The target is a death-on-curing family toxin from a type II toxin-antitoxin system of Actinomycetota.

Target sequence: MIYLTRTELLHVAARVLGDEVQVRDHGLLHAASARPQATFGGIDAYPTLAEKAAALLHSLARNHALVDGNKRLALGATIAFLGLNGSRLALSNDEAYELVMRVAAGETNDITQIAGLIASGSQPW

Starting nanobody, numbered sequentially along the chain: QLQLVESGGGLVQAGGSMRLSCAASRNINGVAVGWHRQAPGKQRELVAKIWRWFAHYADSVKGRFTISRDNTKNTVYLQMNSLKVEDTAVYYCAATIGAGGRYYWGQGTQVTVSS

In silico complex, binder last:
Amino acid sequence: MIYLTRTELLHVAARVLGDEVQVRDHGLLHAASARPQATFGGIDAYPTLAEKAAALLHSLARNHALVDGNKRLALGATIAFLGLNGSRLALSNDEAYELVMRVAAGETNDITQIAGLIASGSQPW
Amino acid sequence: QLQLVESGGGLVQAGGSMRLSCAASRNINGVAVGWHRQAPGKQRELVAKIWRWFAHYADSVKGRFTISRDNTKNTVYLQMNSLKVEDTAVYYCAATIGAGGRYYWGQGTQVTVSS
């Protein structure tokens, strides 16, 4: 399992947002990068690829680490995370955008539910 | 099926540079391709991996190694600079396909860094 670092999230942000990336809070960006590896009592909190991707998406969509473009970063980072680990998100652009919008708005907070949507919309390469 | 062939290994002095190539038998656009290495008596470890435009590096090689790809040649490269004796290993090209982490491996190429 390959995880994205804070620096790698900034590379994704530069790619999806263009040359001007404005970070509001570097600590929140780091926290988002670390969340997929979280443990509770030494047990992996997000044991599957889809659950890890959901945790990353949720953190980036909700924590406002950037001044602008948090939703685009959340989607781009999720796609890159899945891609590095051998999966692609097969959702249409509209479906993927809608998922991110619902997460950002707080309408979908359940990591298991988000992971289910990611898993059902993902394919092996 | 997908076949991966490594080349470019050999003997180099510490502080030197070397470029490894991984030629794929078919189009690898959209496929994550990387380099792993195995030193004698150690487990195989990830060195670097590239997916489309995005590259990931192990901490031990950051700033010294660069992974890149040429999709027109279906080839992935590992540029290794500031080589250390600790970089001595067999280097394997690998493609990652599917959520289960199925790997297609090359045969490996030896890199030996002498002091």

All structures here are computed, so every effect on binding is a prediction rather than a measurement.

## Candidate 1: Gly30Asp and His56Gln

Together, Gly30Asp in CDR1 and His56Gln in CDR2 are predicted to weaken binding greatly. In the starting design, our first reference, Gly30 only grazes the target's Trp125, while His56 lies against the target's Ile2 and Glu8 and hydrogen-bonds to that glutamate. The candidate cannot be placed reliably on the target. His56 has more to lose, but the pair does not isolate its role.

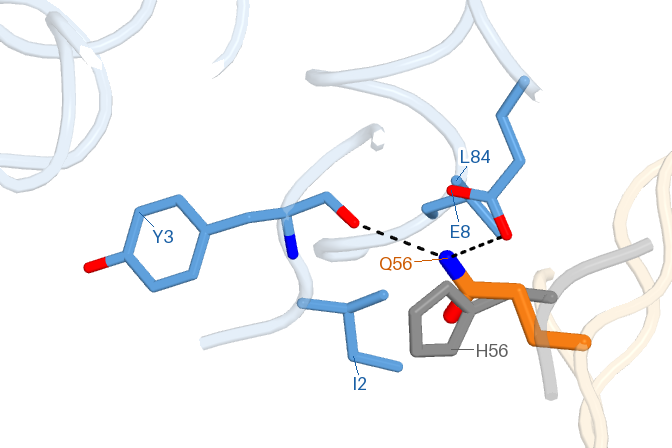
His56Gln is shown with the old side chain in gray, the new one in orange, and target residues Ile2, Tyr3, Glu8 and Leu84 in blue. These views use one predicted model apiece and draw its polar contacts as dashes; the text counts only contacts that most of the models share.

## Candidate 2: Trp53Tyr

The calculation strongly disfavors Trp53Tyr in CDR2. The tryptophan rests on the target's Val12 and Arg15, and with tyrosine no convincing complex emerges. A smaller, more polar aromatic side chain may cover this stretch of helix less well than the broad indole.

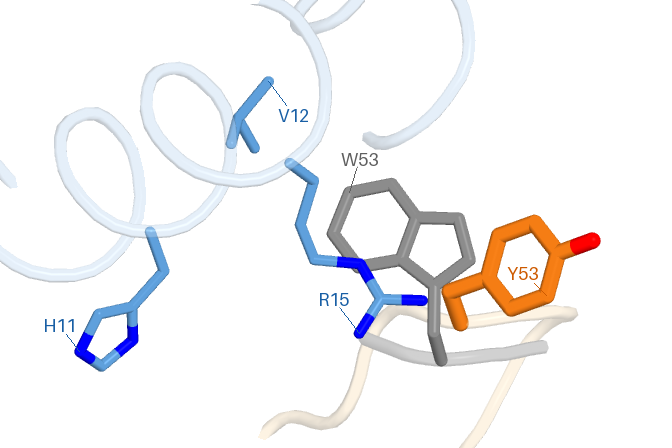
Trp53Tyr appears beside target residues His11, Val12 and Arg15.

## Candidate 3: Lys49Gln

Lys49Gln in CDR2 is predicted to strengthen binding. Like lysine, glutamine touches the target's Ile2 and hydrogen-bonds to the backbone of its Leu84, but it also packs against that leucine. A neutral amide plausibly keeps the bond without the cost of holding a charge between hydrophobic residues. This candidate becomes the reference.

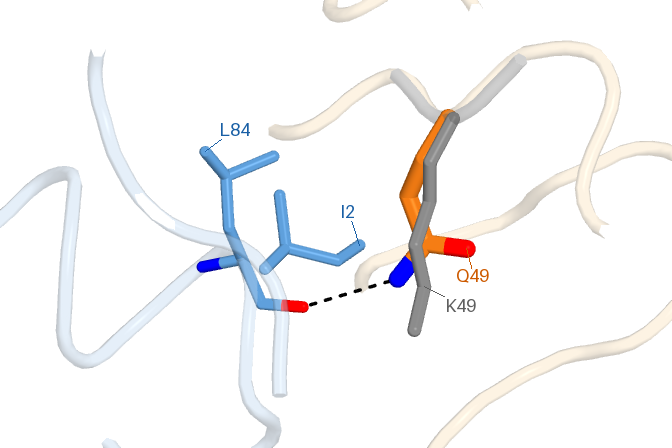
Lys49Gln is drawn with target residues Ile2 and Leu84.

## Candidate 4: Gly30Asp and Trp51Tyr

Pairing Gly30Asp in CDR1 with Trp51Tyr in CDR2 is predicted to be neutral. Trp51 covers the target's Ile79, Ala80, Gly83 and Leu84, whereas tyrosine reaches only the last two. Meanwhile, Asp30 forms a salt bridge with the target's Arg88, and the binder's Phe54 picks up the contact with Ala80. Gains and losses may cancel, and neither swap is kept.

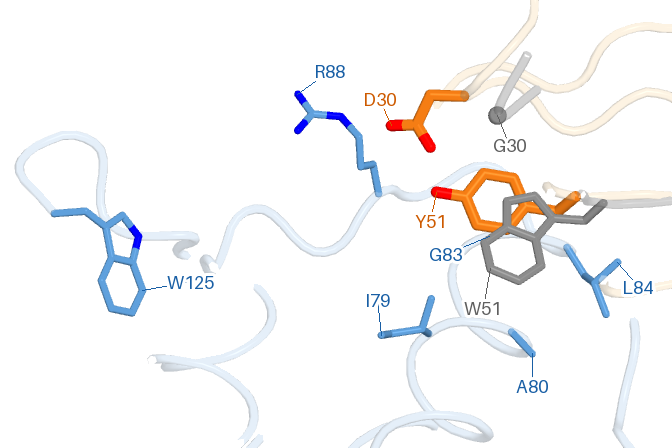
Trp51Tyr and Gly30Asp are shown with target residues including Ile79, Ala80, Leu84 and Arg88.

## Candidate 5: Ala55Arg

Ala55Arg in CDR2 is predicted to diminish binding. Arginine could in principle pair with the target's Glu8, but it only brushes that residue, just as alanine does. The contacts do not explain the decline, and alanine stays.

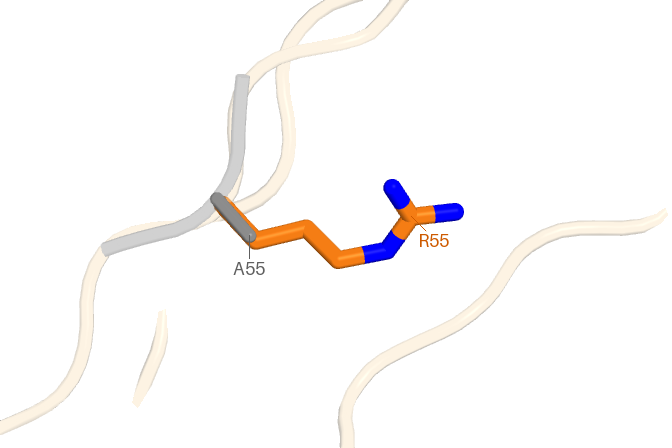
Ala55Arg is shown with no target residue near enough to draw.

## Candidate 6: His56Glu

The CDR2 swap His56Glu is predicted to be highly deleterious. Histidine hydrogen-bonds to the target's Glu8, while the glutamate version has no dependable binding geometry. A likely reason is that the swap replaces Glu8's partner with a second negative charge, which would repel it.

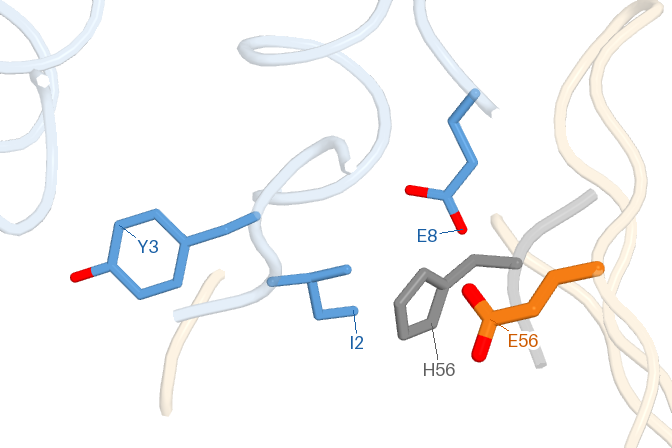
His56Glu appears with target residues Ile2, Tyr3 and Glu8.

## Candidate 7: Phe54Ser and Gly98His

Phe54Ser in CDR2 with Gly98His in CDR3 is heavily disfavored by the calculation. In the reference, Phe54 nestles among the target's Leu4, Glu8, Val12 and Leu84, and Gly98 shares a backbone hydrogen bond with the target's Gly86. The candidate's placement is uncertain. Serine may leave a largely hydrophobic patch uncovered, histidine may crowd the loop, or both.

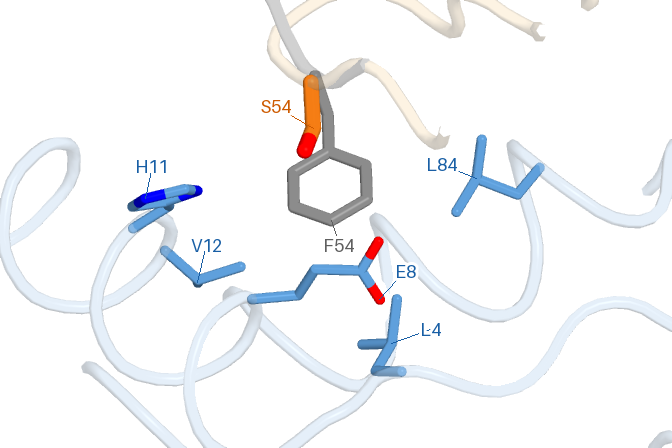
Phe54Ser is overlaid on the reference pose, near target residues Leu4, Glu8, Val12 and Leu84.

## Candidate 8: Phe54Asn and Tyr57Leu

Two CDR2 swaps, Phe54Asn and Tyr57Leu, are predicted to weaken binding sharply. Again no reliable complex results. Tyr57 only skims the target's Glu8, so suspicion falls on trading the well-packed Phe54 ring for a small polar group, although that change is not tested alone.

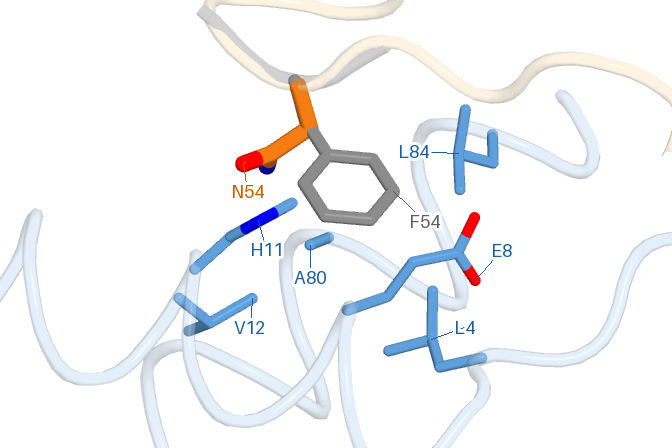
Phe54Asn is superimposed on the reference pose, among target residues including Leu4, Val12, Ala80 and Leu84.

## Candidate 9: Thr96Ser and Ala99Pro

In CDR3, Thr96Ser and Ala99Pro together are predicted to boost binding. Alanine makes only glancing contact with the target's Gly86 and Ser87, whereas proline settles against the target's Leu49. Ser96 keeps threonine's faint contacts with target residues Leu84, Asn85 and Gly86 and adds another with Trp125.

Elsewhere, the binder's Leu2 now leans on that tryptophan, while Gly98 loses its backbone bond to the target's Gly86. The added hydrophobic contact may outweigh this loss, though neither swap can take sole credit. Both enter the reference.

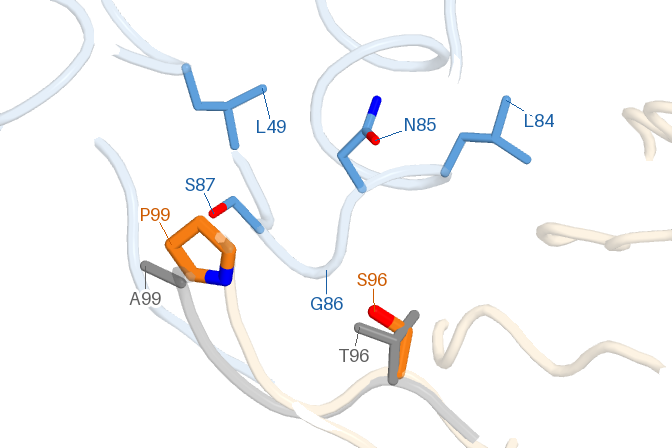
Ala99Pro and Thr96Ser are drawn with target residues Leu49 and Leu84 through Ser87.

## Candidate 10: Phe54Leu and Pro99Thr

The calculation favors Phe54Leu in CDR2 combined with Pro99Thr in CDR3. Leucine retains the target's Glu8 and Leu84 as neighbors but gives up Leu4 and Val12, and threonine preserves proline's contact with the target's Leu49. The binder's His56 also loses a contact with Leu84.

These shrinking contacts do not account for the gain, but they suggest that a nonaromatic hydrophobic residue can serve at position 54. Both swaps are carried into the new reference.

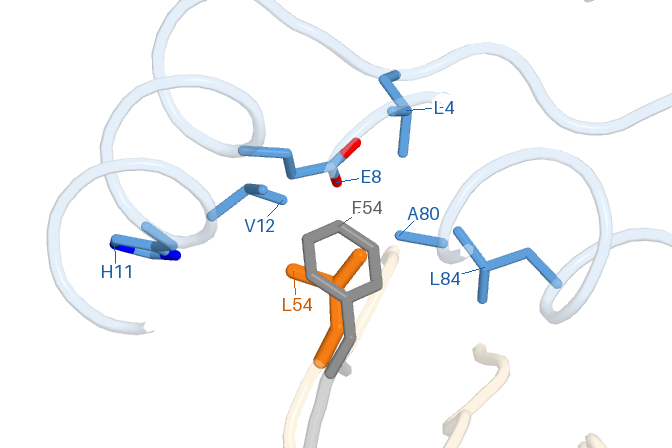
Phe54Leu appears among target residues including Leu4, Glu8, Val12 and Leu84.

## Candidate 11: His56Tyr

On its own, His56Tyr in CDR2 is predicted to diminish binding greatly. Tyrosine still rests on the target's Ile2 but loses both the packing and the hydrogen bond with Glu8. Its hydroxyl can donate a hydrogen bond, yet it probably sits too far out to replace histidine's ring nitrogen.

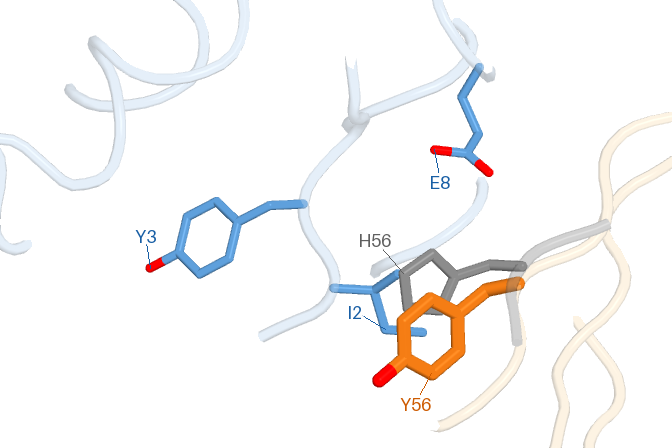
His56Tyr is shown beside target residues Ile2, Tyr3 and Glu8.

## Candidate 12: Trp53Lys and Ala55His

The CDR2 pair Trp53Lys and Ala55His is predicted to be severely deleterious. No trustworthy arrangement replaces the reference's, in which Trp53 covers the target's Val12 and Arg15 and Ala55 scarcely meets its Glu8. Lysine would remove a flat packing surface and bring positive charge near Arg15, though the histidine may also contribute.

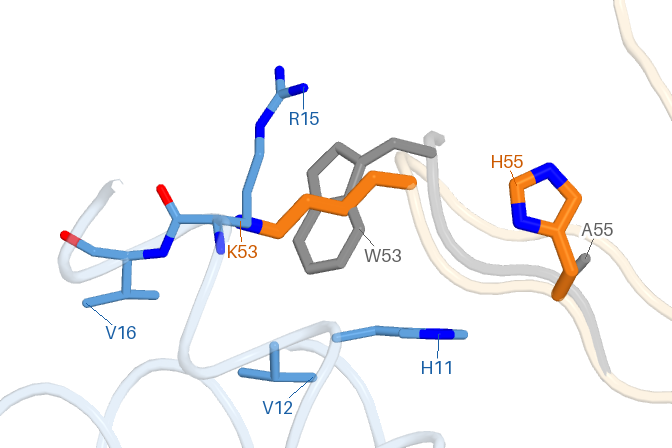
Trp53Lys and Ala55His are laid over the reference pose, with target residues His11, Val12, Arg15 and Val16.

## Candidate 13: Val31Phe

Val31Phe in CDR1 is disfavored by the calculation. Valine sits against the target's Trp125, but phenylalanine finds no lasting contact. The binder's Gly30 gains a backbone hydrogen bond to Trp125, while its Thr99 loses touch with the target's Leu49. The larger ring may shift how the loops sit, and valine is retained.

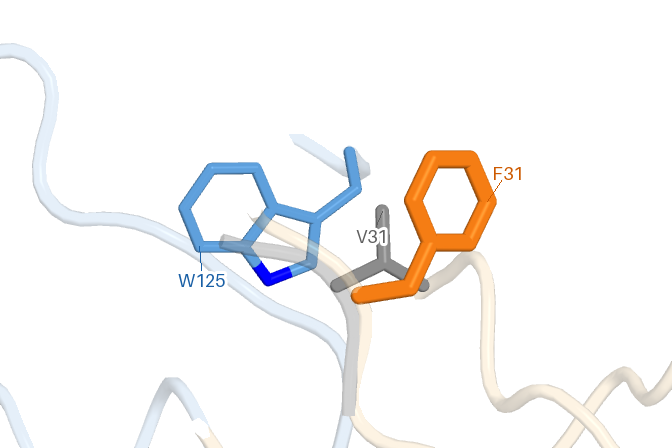
Val31Phe is drawn with the target's Trp125.

## Candidate 14: His56Phe and Tyr57His

Making both His56Phe and Tyr57His in CDR2 is predicted to weaken binding markedly. Phenylalanine keeps contact with the target's Ile2 but not Glu8, and His57 lacks even tyrosine's slight contact with that glutamate. Because a phenyl ring has no donor group, the missing hydrogen bond is the likelier cause, as with His56Tyr.

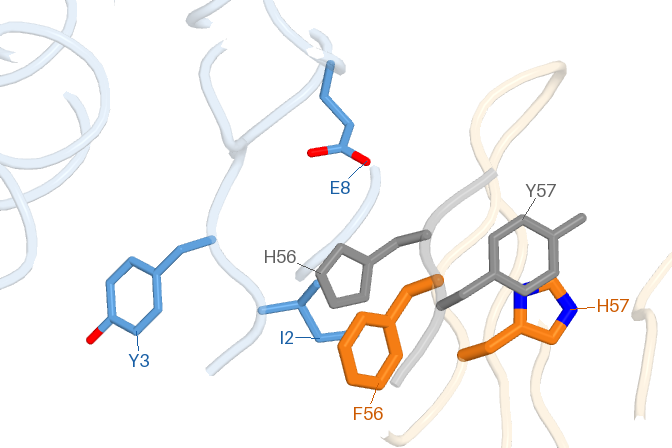
His56Phe and Tyr57His appear with target residues Ile2, Tyr3 and Glu8.

## Candidate 15: Val31Pro and Ala32Lys

The CDR1 swaps Val31Pro and Ala32Lys are strongly disfavored by the calculation. In the reference, Val31 meets the target's Trp125 and Ala32 its Leu84, but the candidate cannot be positioned with confidence. Proline may distort the loop, and lysine may be too long and too charged for alanine's place.

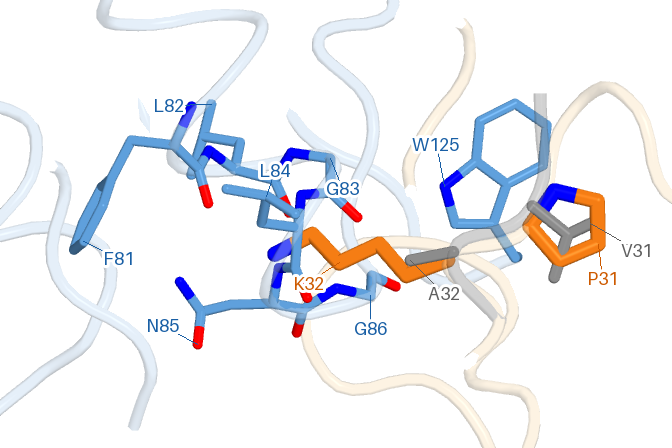
Ala32Lys and Val31Pro are overlaid on the reference pose, with target residues Phe81 through Gly86 and Trp125.

## Candidate 16: Trp51Phe and His56Tyr

Combining Trp51Phe with His56Tyr in CDR2 is predicted to diminish binding steeply. The swaps alter both the cover over the target's Ile79 to Leu84 helix and the partner of its Glu8, and no clear binding mode remains. His56Tyr is already very costly alone, so this says little about phenylalanine at position 51.

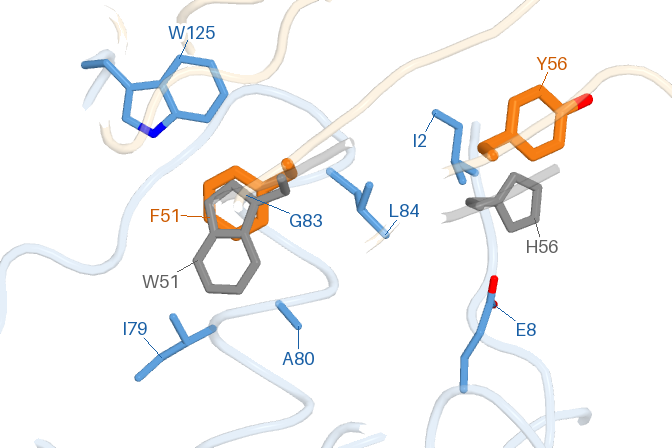
Trp51Phe and His56Tyr are shown with target residues including Ile2, Glu8, Ile79 and Leu84.

## Candidate 17: Trp51Asn

Trp51Asn in CDR2 is predicted to be highly deleterious. Tryptophan spans the target's Ile79, Ala80, Gly83 and Leu84, while asparagine gives no credible complex. The small alanine and glycine probably leave room on the helix for a broad ring, which a short polar amide cannot replace.

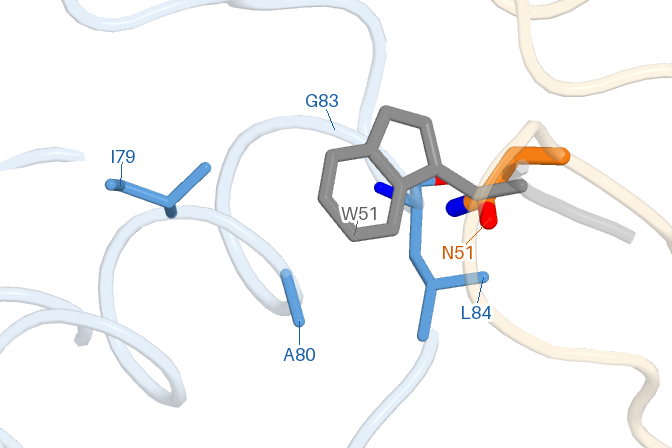
Trp51Asn is drawn beside target residues Ile79, Ala80, Gly83 and Leu84.

## What this target wants

The best design is candidate 10, which carries Lys49Gln, Phe54Leu, Thr96Ser and Ala99Thr and is strongly favored by the calculation over the start.

Final sequence: QLQLVESGGGLVQAGGSMRLSCAASRNINGVAVGWHRQAPGKQRELVAQIWRWLAHYADSVKGRFTISRDNTKNTVYLQMNSLKVEDTAVYYCAASIGTGGRYYWGQGTQVTVSS

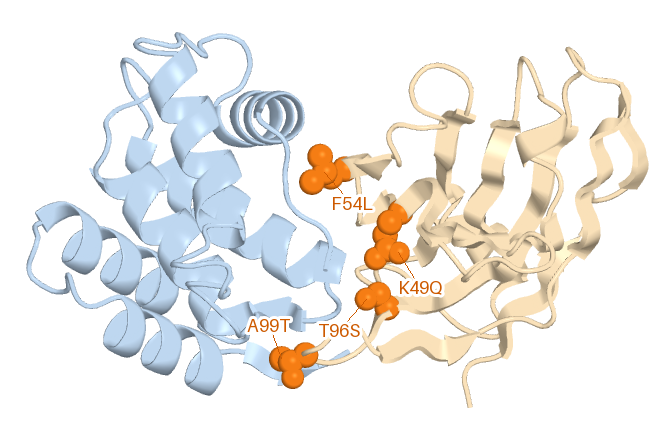
The final complex shows the target in pale blue and the binder in pale orange, with side chains that differ from the start as orange spheres.

The predictions favor an interface built largely on CDR2. Trp51 covers the target's helix around Ala80 and Gly83, Trp53 lies over its Val12 and Arg15, and His56 hydrogen-bonds to its Glu8 while touching Ile2. Position 51 appears to need a large ring, with tyrosine tolerated alongside Gly30Asp, whereas no tested replacement at 53 or 56 holds up. Position 54 suits a hydrophobic residue such as leucine, and at 49 neutral glutamine is preferred to lysine for bonding to the target's Leu84 backbone.

Around this core, the binder's Val31, Ala32 and framework Leu46 make nonpolar contacts with the target's Trp125, Leu84 and Ile2, respectively. In CDR3, threonine or proline at 99 reaches the target's Leu49, and in the final model both Ser96 and Gly98 hydrogen-bond to the backbone of the target's Gly86.

The predictions argue against replacing His56 with an acid or a larger ring, shrinking Trp53, or introducing asparagine at 51, arginine at 55 or phenylalanine at 31. With less certainty, since the evidence comes from paired swaps, they also discourage small polar residues at 54 and the combination of Pro31 with Lys32.